# Binder design against ribonuclease P protein

The target is the ribonuclease P protein component from Psychroflexus.

Target sequence: MAKQTIYKTERLKSRKAIDRLFSQRQFNKAFPLKLQYEITTNTHHQFAVVVPKRLHKHAVDRNKIKRQIREAFRLQKHELQQKVHFNMMFIYTSPQQLQFEQIFKAVKRHISFLNQLKS

Starting minibinder: QEEEEEEGLTEEERRRRRRELIADLTDVYAAWARIAGGSAAAVYDFRRRLRRLSDKELEAKAYDKLY

Folding the sequences together gives this model.
């Protein structure tokens, strides 16, 4: 099984966790992505992706962007080196459909940010 | 006199902006809620809570969640 697979347990689905992430002000910005995050006592990381309708009105475009963000994270999640585990929400903040390379670099910056947090 | 007319336009603009921010924040929250299998009731309740915020509070939340 490839280390870059997105496992079912890595999908952030908890209503309480999502509401908690939405209500707090703990985030990092690396255009075109905003990352809202929290440190958890879980045994694994969890993440989800949001592309707001206000910026991209067509569902096919939003789904393409979501796939790009998930793929960018899938390829780089092994670089998370913290002993703590995170709940993460990636939010796309650009009104333009940017190239995959730009999304990939943004995810890399967010992972670097998370690795630098005090633990 | 011109200041009074501009205040009237400014007030109308503030009300329009308030409606726009509430709609945008509600749409973003709805996208988050759908991840958890969220309900229309939760989205409706969230929008009701936004309507109780002052303009200043609403702008701060928009800064945190939309930008």
């Amino acid at each position: 099984m490839a280390k870059q697979t997105i496992y079912k347990t890595e999908r952030l689905k908890s209503r309480k966790a999502i509401d908690r992430l939405f209500s707090q002000r703990q985030f990092n910005k690396a255009f075109p992505l905003k990352l809202q995050y929290e440190i958890t006592t879980n045994t694994h990381h969890q993440f989800a992706v949001v592309v707001p309708k206000r910026l991209h009105k067509h569902a096919v475009d939003r789904n393409k962007i979501k796939r790009q963000i998930r793929e960018a994270f899938r390829l780089q999640k092994h670089e998370l080196q913290q002993k703590v585990h995170f709940n993460m929400m990636f939010i796309y903040t650009s009104p333009q459909q940017l190239q995959f390379e730009q999304i990939f670099k943004a995810v890399k910056r967010h992972i670097s940010f998370l690795n630098q947090l005090k633990s | 006199q011109e200041e009074e007319e501009e205040e009237g336009l400014t007030e109308e603009e503030r009300r329009r902006r308030r409606r726009e921010l509430i709609a945008d924040l509600t749409d973003v929250y709805a996208a988050w809620a759908r991840i958890a299998g969220g309900s229309a009731a939760a989205v409706y309740d969230f929008r009701r809570r936004l309507r109780r915020l002052s303009d200043k509070e609403l702008e701060a939340k928009a800064y945190d969640k939309l930008y």

All structures and binding effects here are computed predictions, and experiments might show otherwise.

## 1. L66G

If the starting design acquires L66G, which way does binding move?

Downward, the model predicts. Binder Leu66, in helix 4, rests against target Arg54 and makes a backbone hydrogen bond to it. Glycine yields no reliable pose, perhaps because it removes that packing and loosens the helix. Leucine stays.

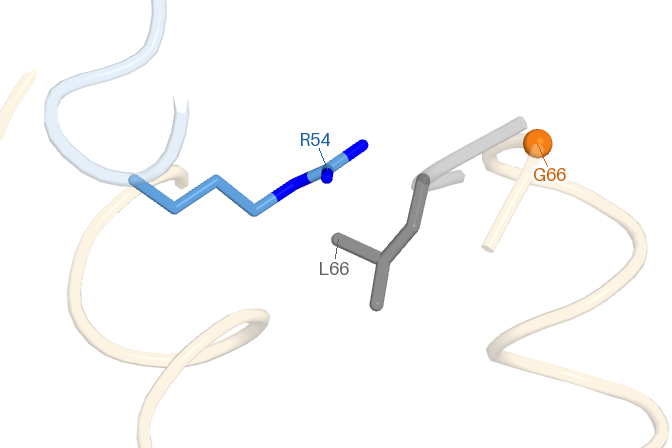
L66G is overlaid on the earlier pose, with the old side chain gray, the new residue orange and target Arg54 blue. In every panel, a dashed line is a polar contact in that particular model; some don't hold up in repeat predictions, and the text doesn't count them.

## 2. K65G

Is binding impaired by K65G?

Yes, severely, in the prediction. Binder Lys65, in helix 4, lies against target Phe22 and hydrogen-bonds to Gln36 and the backbones of Phe22 and Gln24. Glycine has no side chain to span this site, which may explain the uncertain docking. Lysine stays.

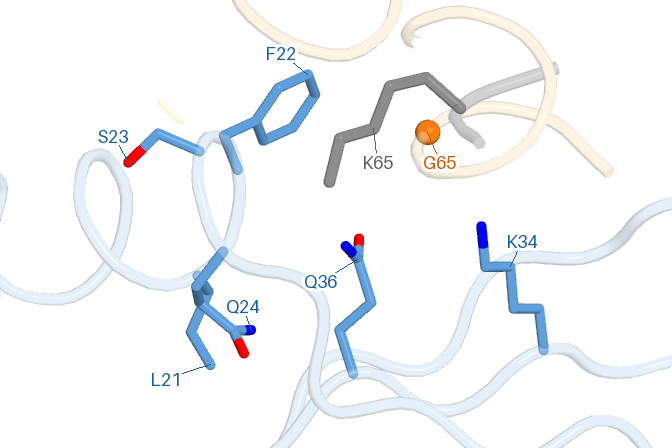
K65G is shown with target Phe22, Gln24 and Gln36.

## 3. A36I

Does the A36I candidate retain less affinity than the best design so far?

Yes, it is predicted to retain less and is dropped. Binder Ala36, in helix 2, sits against target Arg15. Isoleucine gives no dependable pose; its branched side chain may crowd that spot.

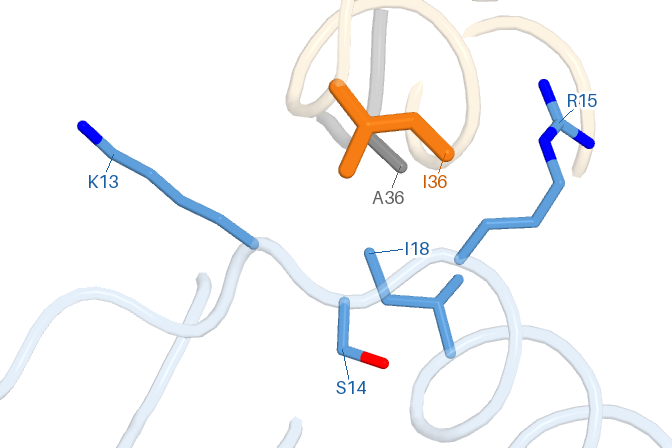
A36I is shown with target Lys13, Ser14, Arg15 and Ile18.

## 4. V28K

What would you expect from V28K?

Expect much weaker binding, so valine stays. Binder Val28, in helix 2, makes a nonpolar contact with target Pro52. Lysine leaves the placement unresolved, plausibly because it brings positive charge to a hydrophobic contact near target Arg54.

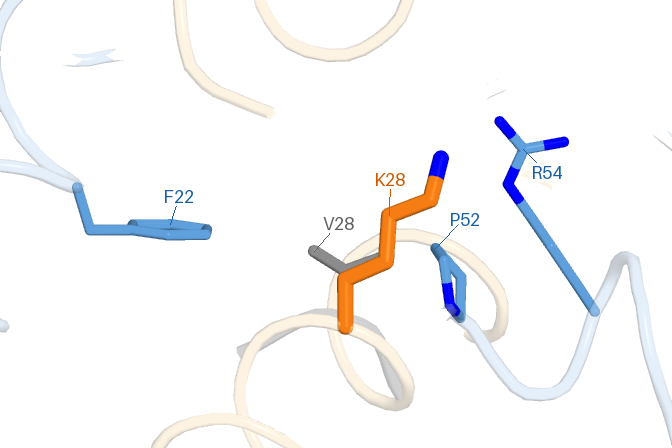
V28K is overlaid on the earlier pose beside target Phe22, Pro52 and Arg54.

## 5. R34V

Does R34V affect binding?

It seems to: predicted binding weakens, and arginine stays. Binder Arg34, in helix 2, lies near the like charge of target Lys53, yet removing that repulsion leaves no trustworthy pose. The contacts do not explain this, though valine generally suits helices less well.

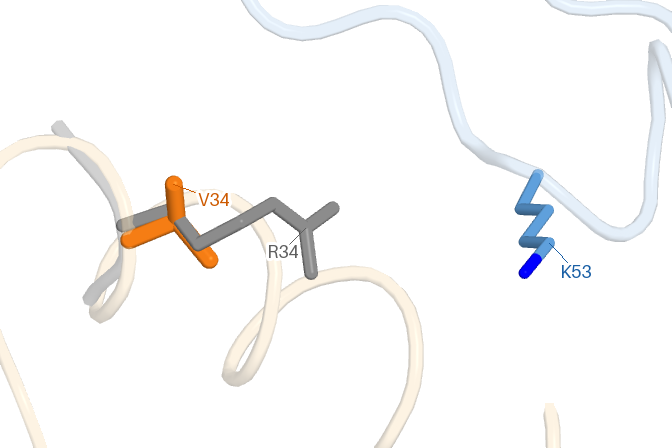
R34V is shown with target Lys53.

## 6. Y67E

Is Y67E better, worse or a tie?

Worse, by prediction, and it is set aside. The binder's terminal Tyr67 makes a backbone hydrogen bond to target Lys29, while the glutamate version has no settled pose. That contact does not account for the decline.

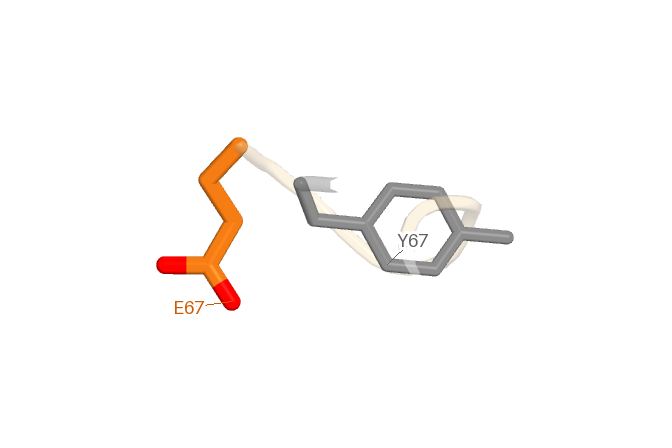
Y67E is overlaid on the earlier pose, with no target residue close enough to draw.

## 7. W32E

Where does binding go if the best design so far takes on W32E?

Sharply downward, according to the model. Binder Trp32, in helix 2, covers target Ile18, Leu21, Phe22, Gln36, Val50, Met89 and Ile91. Glutamate gives no credible complex, probably because a smaller, charged group is costly to bury on this largely hydrophobic surface. Tryptophan stays.

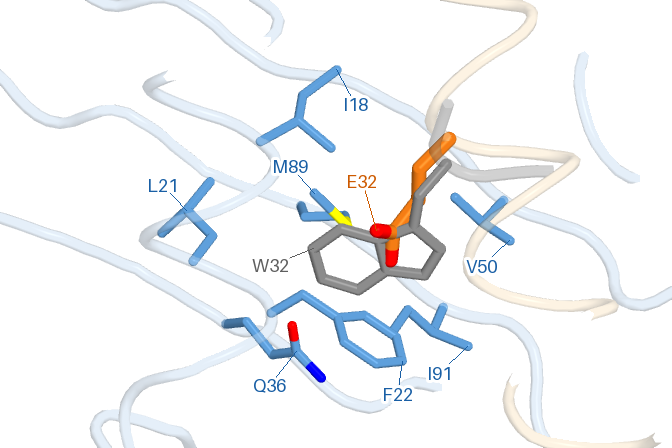
W32E is shown with target Ile18, Leu21, Phe22, Val50, Met89 and Ile91.

## 8. A31L

Does A31L impair binding?

Yes, modelled binding is impaired, and alanine stays. Binder Ala31, in helix 2, only grazes target Val50. With leucine the docking becomes uncertain, suggesting little room for a larger side chain.

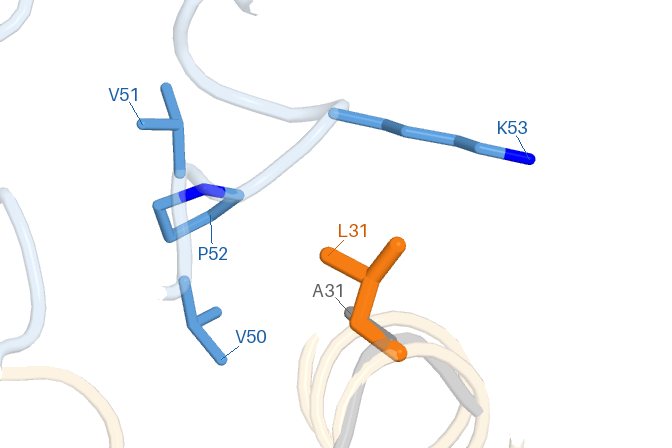
A31L is shown with target Val50, Val51, Pro52 and Lys53.

## 9. L25K+D64N+L66M

Does L25K+D64N+L66M hold less affinity than the best design so far?

Yes, far less is predicted, and the set is discarded. Binder Leu25, in helix 2, brushes target Phe22. In helix 4, binder Asp64 forms a salt bridge with target Arg25, and binder Leu66 meets target Arg54. The candidate cannot be placed reliably. Losing the salt bridge or putting charge beside Phe22 could hurt, but neither effect is isolated.

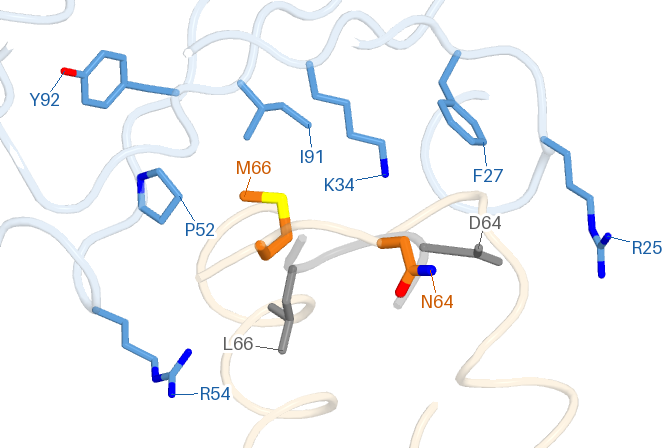
D64N+L66M is shown with target Arg25, Lys34, Pro52 and Arg54.

## 10. K65Y

What should you expect if the binder carries K65Y?

Expect weaker binding, so lysine again stays. No firm pose emerges. The loss is smaller than with glycine, perhaps because tyrosine offers some packing against target Phe22 without reproducing the hydrogen bonds of binder Lys65.

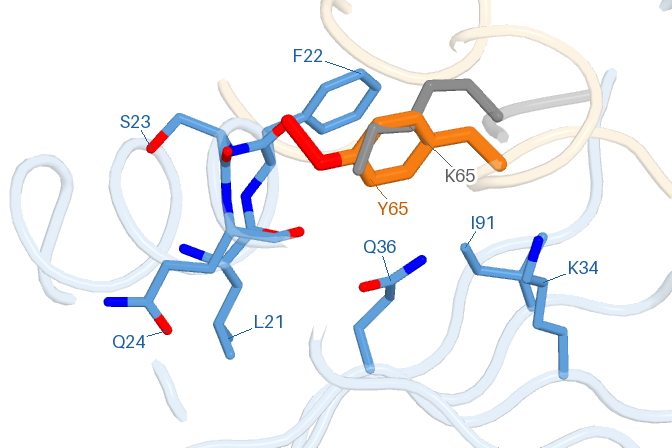
K65Y is shown with target Phe22, Gln24 and Gln36.

## 11. D64E

Does D64E make a difference to binding?

It does not appear to in the model, so aspartate stays. Binder Glu64 preserves the packing and salt bridge with target Arg25 and the backbone hydrogen bond to Lys34. Binder Asp27 and Ala31 gain contacts with target Lys53 and Val50, respectively, without clear benefit. Either acid seems to serve.

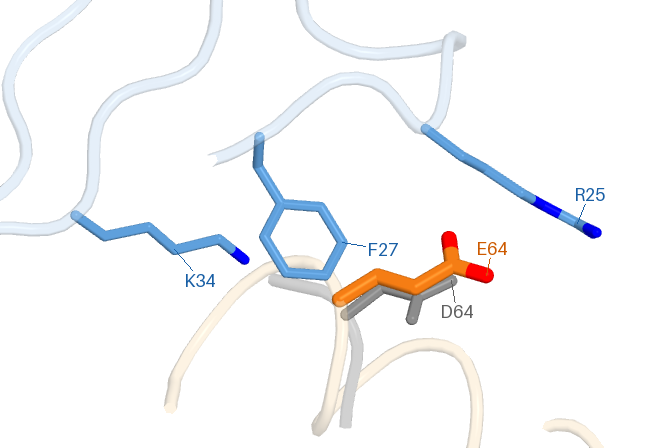
D64E is shown with target Arg25, Phe27 and Lys34.

## 12. Y67Q

Which tag fits Y67Q: better, worse or tie?

Better, as computed, and it becomes the best design so far. Binder Gln67 gives up the backbone hydrogen bond to target Lys29 and only skims Arg54. Binder Val28 also leaves target Pro52, and binder Lys65 loses its bond to target Gln24. These losses do not explain the gain, although comparison with Y67E suggests that a neutral amide suits this end better than an acid.

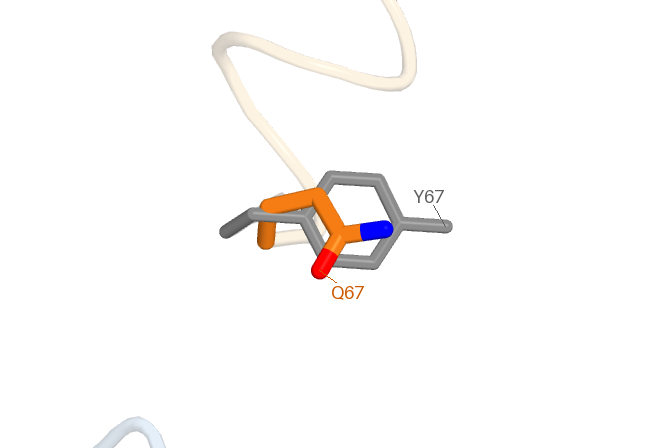
Y67Q is shown with no target residue close enough to draw.

## 13. L21Y

With Y67Q carried forward, which way does L21Y move binding?

Steeply downward, in the prediction, so leucine stays. Binder Leu21, in helix 2, has no persistent target contact, and tyrosine leaves the pose in doubt. The contacts offer no explanation; the larger ring might disturb the binder's own packing.

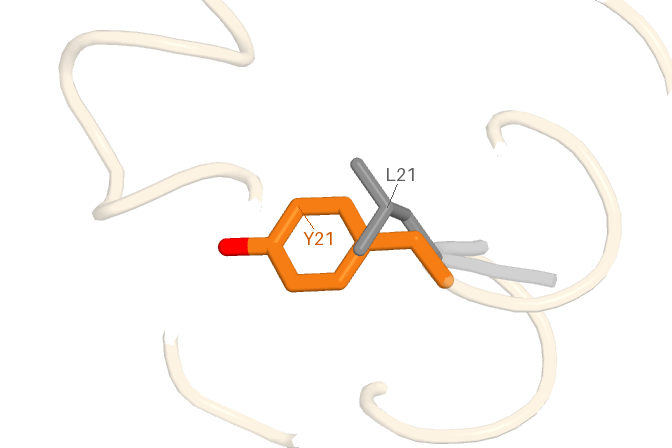
L21Y is overlaid on the earlier pose, with no target residue close enough to draw.

## 14. A42D

Is binding harmed by A42D?

Yes, greatly, the model says, and the replacement is dropped. Binder Ala42, in helix 3, lightly touches target Arg15. An acid might seem a natural partner, yet no convincing pose results. A nearby opposite charge is apparently insufficient in this sequence.

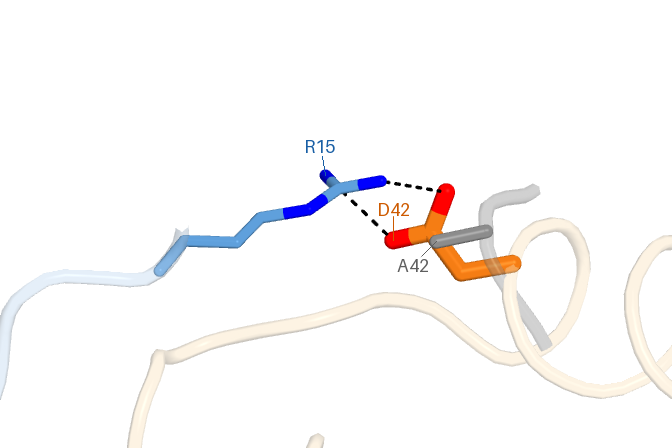
A42D is shown with target Arg15.

## 15. A31L+W32F+G37W

Does A31L+W32F+G37W retain less affinity than the best design so far?

Yes, much less is predicted, and none of it is kept. Binder Ala31 grows beside target Val50, binder Trp32 shrinks on the hydrophobic patch, and binder Gly37, a loop residue without lasting target contact, becomes bulky. The docking is unresolved. A31L alone is unfavorable in the starting design, but each replacement's share here is unknown.

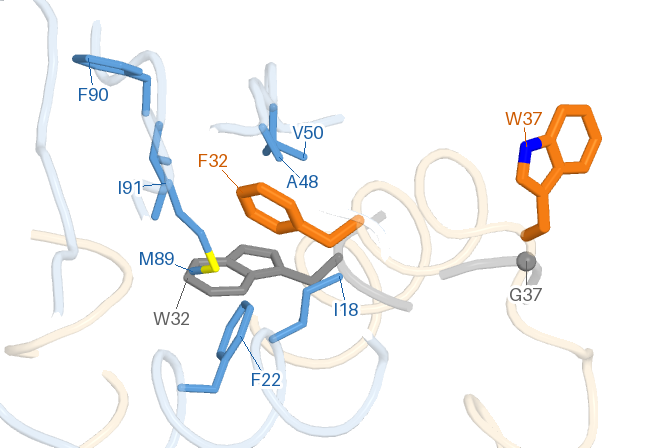
W32F+G37W is shown with target Ile18, Phe22, Val50, Met89 and Ile91.

## 16. A42W

What would you expect from applying A42W?

Expect much stronger binding; this becomes the best design so far. Where alanine only grazes target Arg15, binder Trp42 lies against target Lys13, Ser14, Arg15 and Ile18. Its broad ring probably suits both isoleucine and the nonpolar stems of the basic side chains.

The pose also shifts. Binder Asp24 now meets target Pro52 and hydrogen-bonds to the Lys53 backbone. Meanwhile, binder Trp32 loses target Ile18, Phe22 and Val50, and binder Arg17 approaches the like charge of target Arg54.

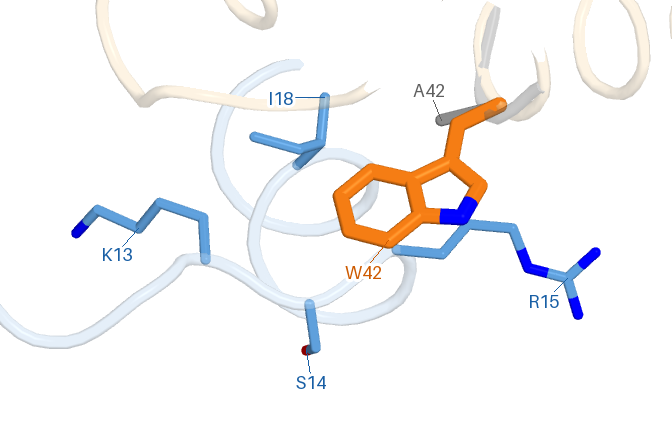
A42W is shown with target Lys13, Ser14, Arg15 and Ile18, with the old binder overlaid on the new pose.

## 17. D27E+I35M+W42D

Does D27E+I35M+W42D affect binding?

It seems to: predicted binding improves, and the set is kept. In helix 2, binder Glu27 retains aspartate's salt bridge to target Lys53, adds one to Lys66 and touches Val50, plausibly through its longer reach. Binder Met35 keeps isoleucine's contacts with target Gln46 and Asn87 while trading Ala48 for Phe47. Binder Asp42 covers less than tryptophan but hydrogen-bonds to target Ser14 and still meets Ile18. Binder Glu20, Trp32 and Ala33 gain packing with target Lys57, Phe22 and Ile18, respectively.

No single replacement can take the credit. Still, this sequence differs from candidate 14 only by D27E+I35M, so that pair appears to make a design bearing Asp42 workable.

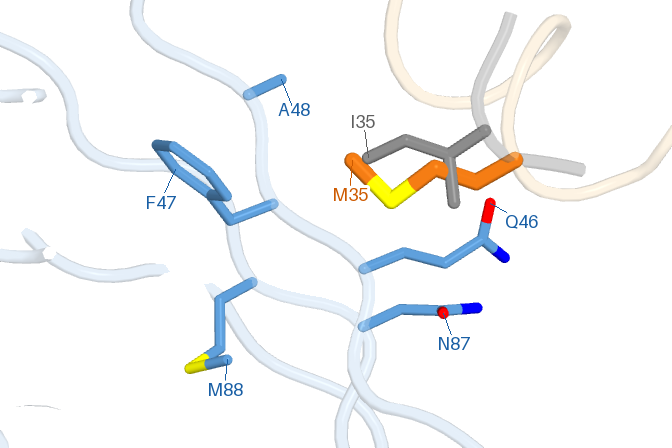
I35M is shown with target Gln46, Phe47, Ala48, Asn87 and Met88.

## What the target wants

Candidate 17 is the best overall. It carries D27E+I35M+A42D+Y67Q and is predicted to bind far better than the start.

Final sequence: QEEEEEEGLTEEERRRRRRELIADLTEVYAAWARMAGGSAADVYDFRRRLRRLSDKELEAKAYDKLQ

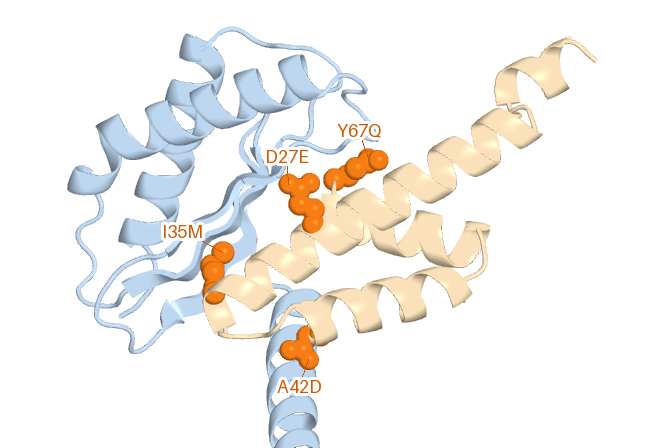
The final complex shows the target in pale blue and the binder in pale orange, with side chains that differ from the start as orange spheres.

The predictions favor a hydrophobic face on binder helix 2, with Val28 and the large aromatic Trp32 against the target patch around Phe22 and Met89, and Met35 beside target Phe47. Around it, they favor acids that reach basic residues: binder Glu27 for target Lys53 and Lys66, and either acid at binder position 64 for target Arg25. The binder's tail fares best with hydrogen-bonding Lys65, nonpolar Leu66 and neutral Gln67. Binder position 42 depends on context: tryptophan helps alone, whereas aspartate fares well only alongside D27E+I35M.

The predictions disfavor lysine at binder position 28, glutamate at 32 or 67, added bulk at 21, 31 or 36, valine at 34, and glycine at 65 or 66.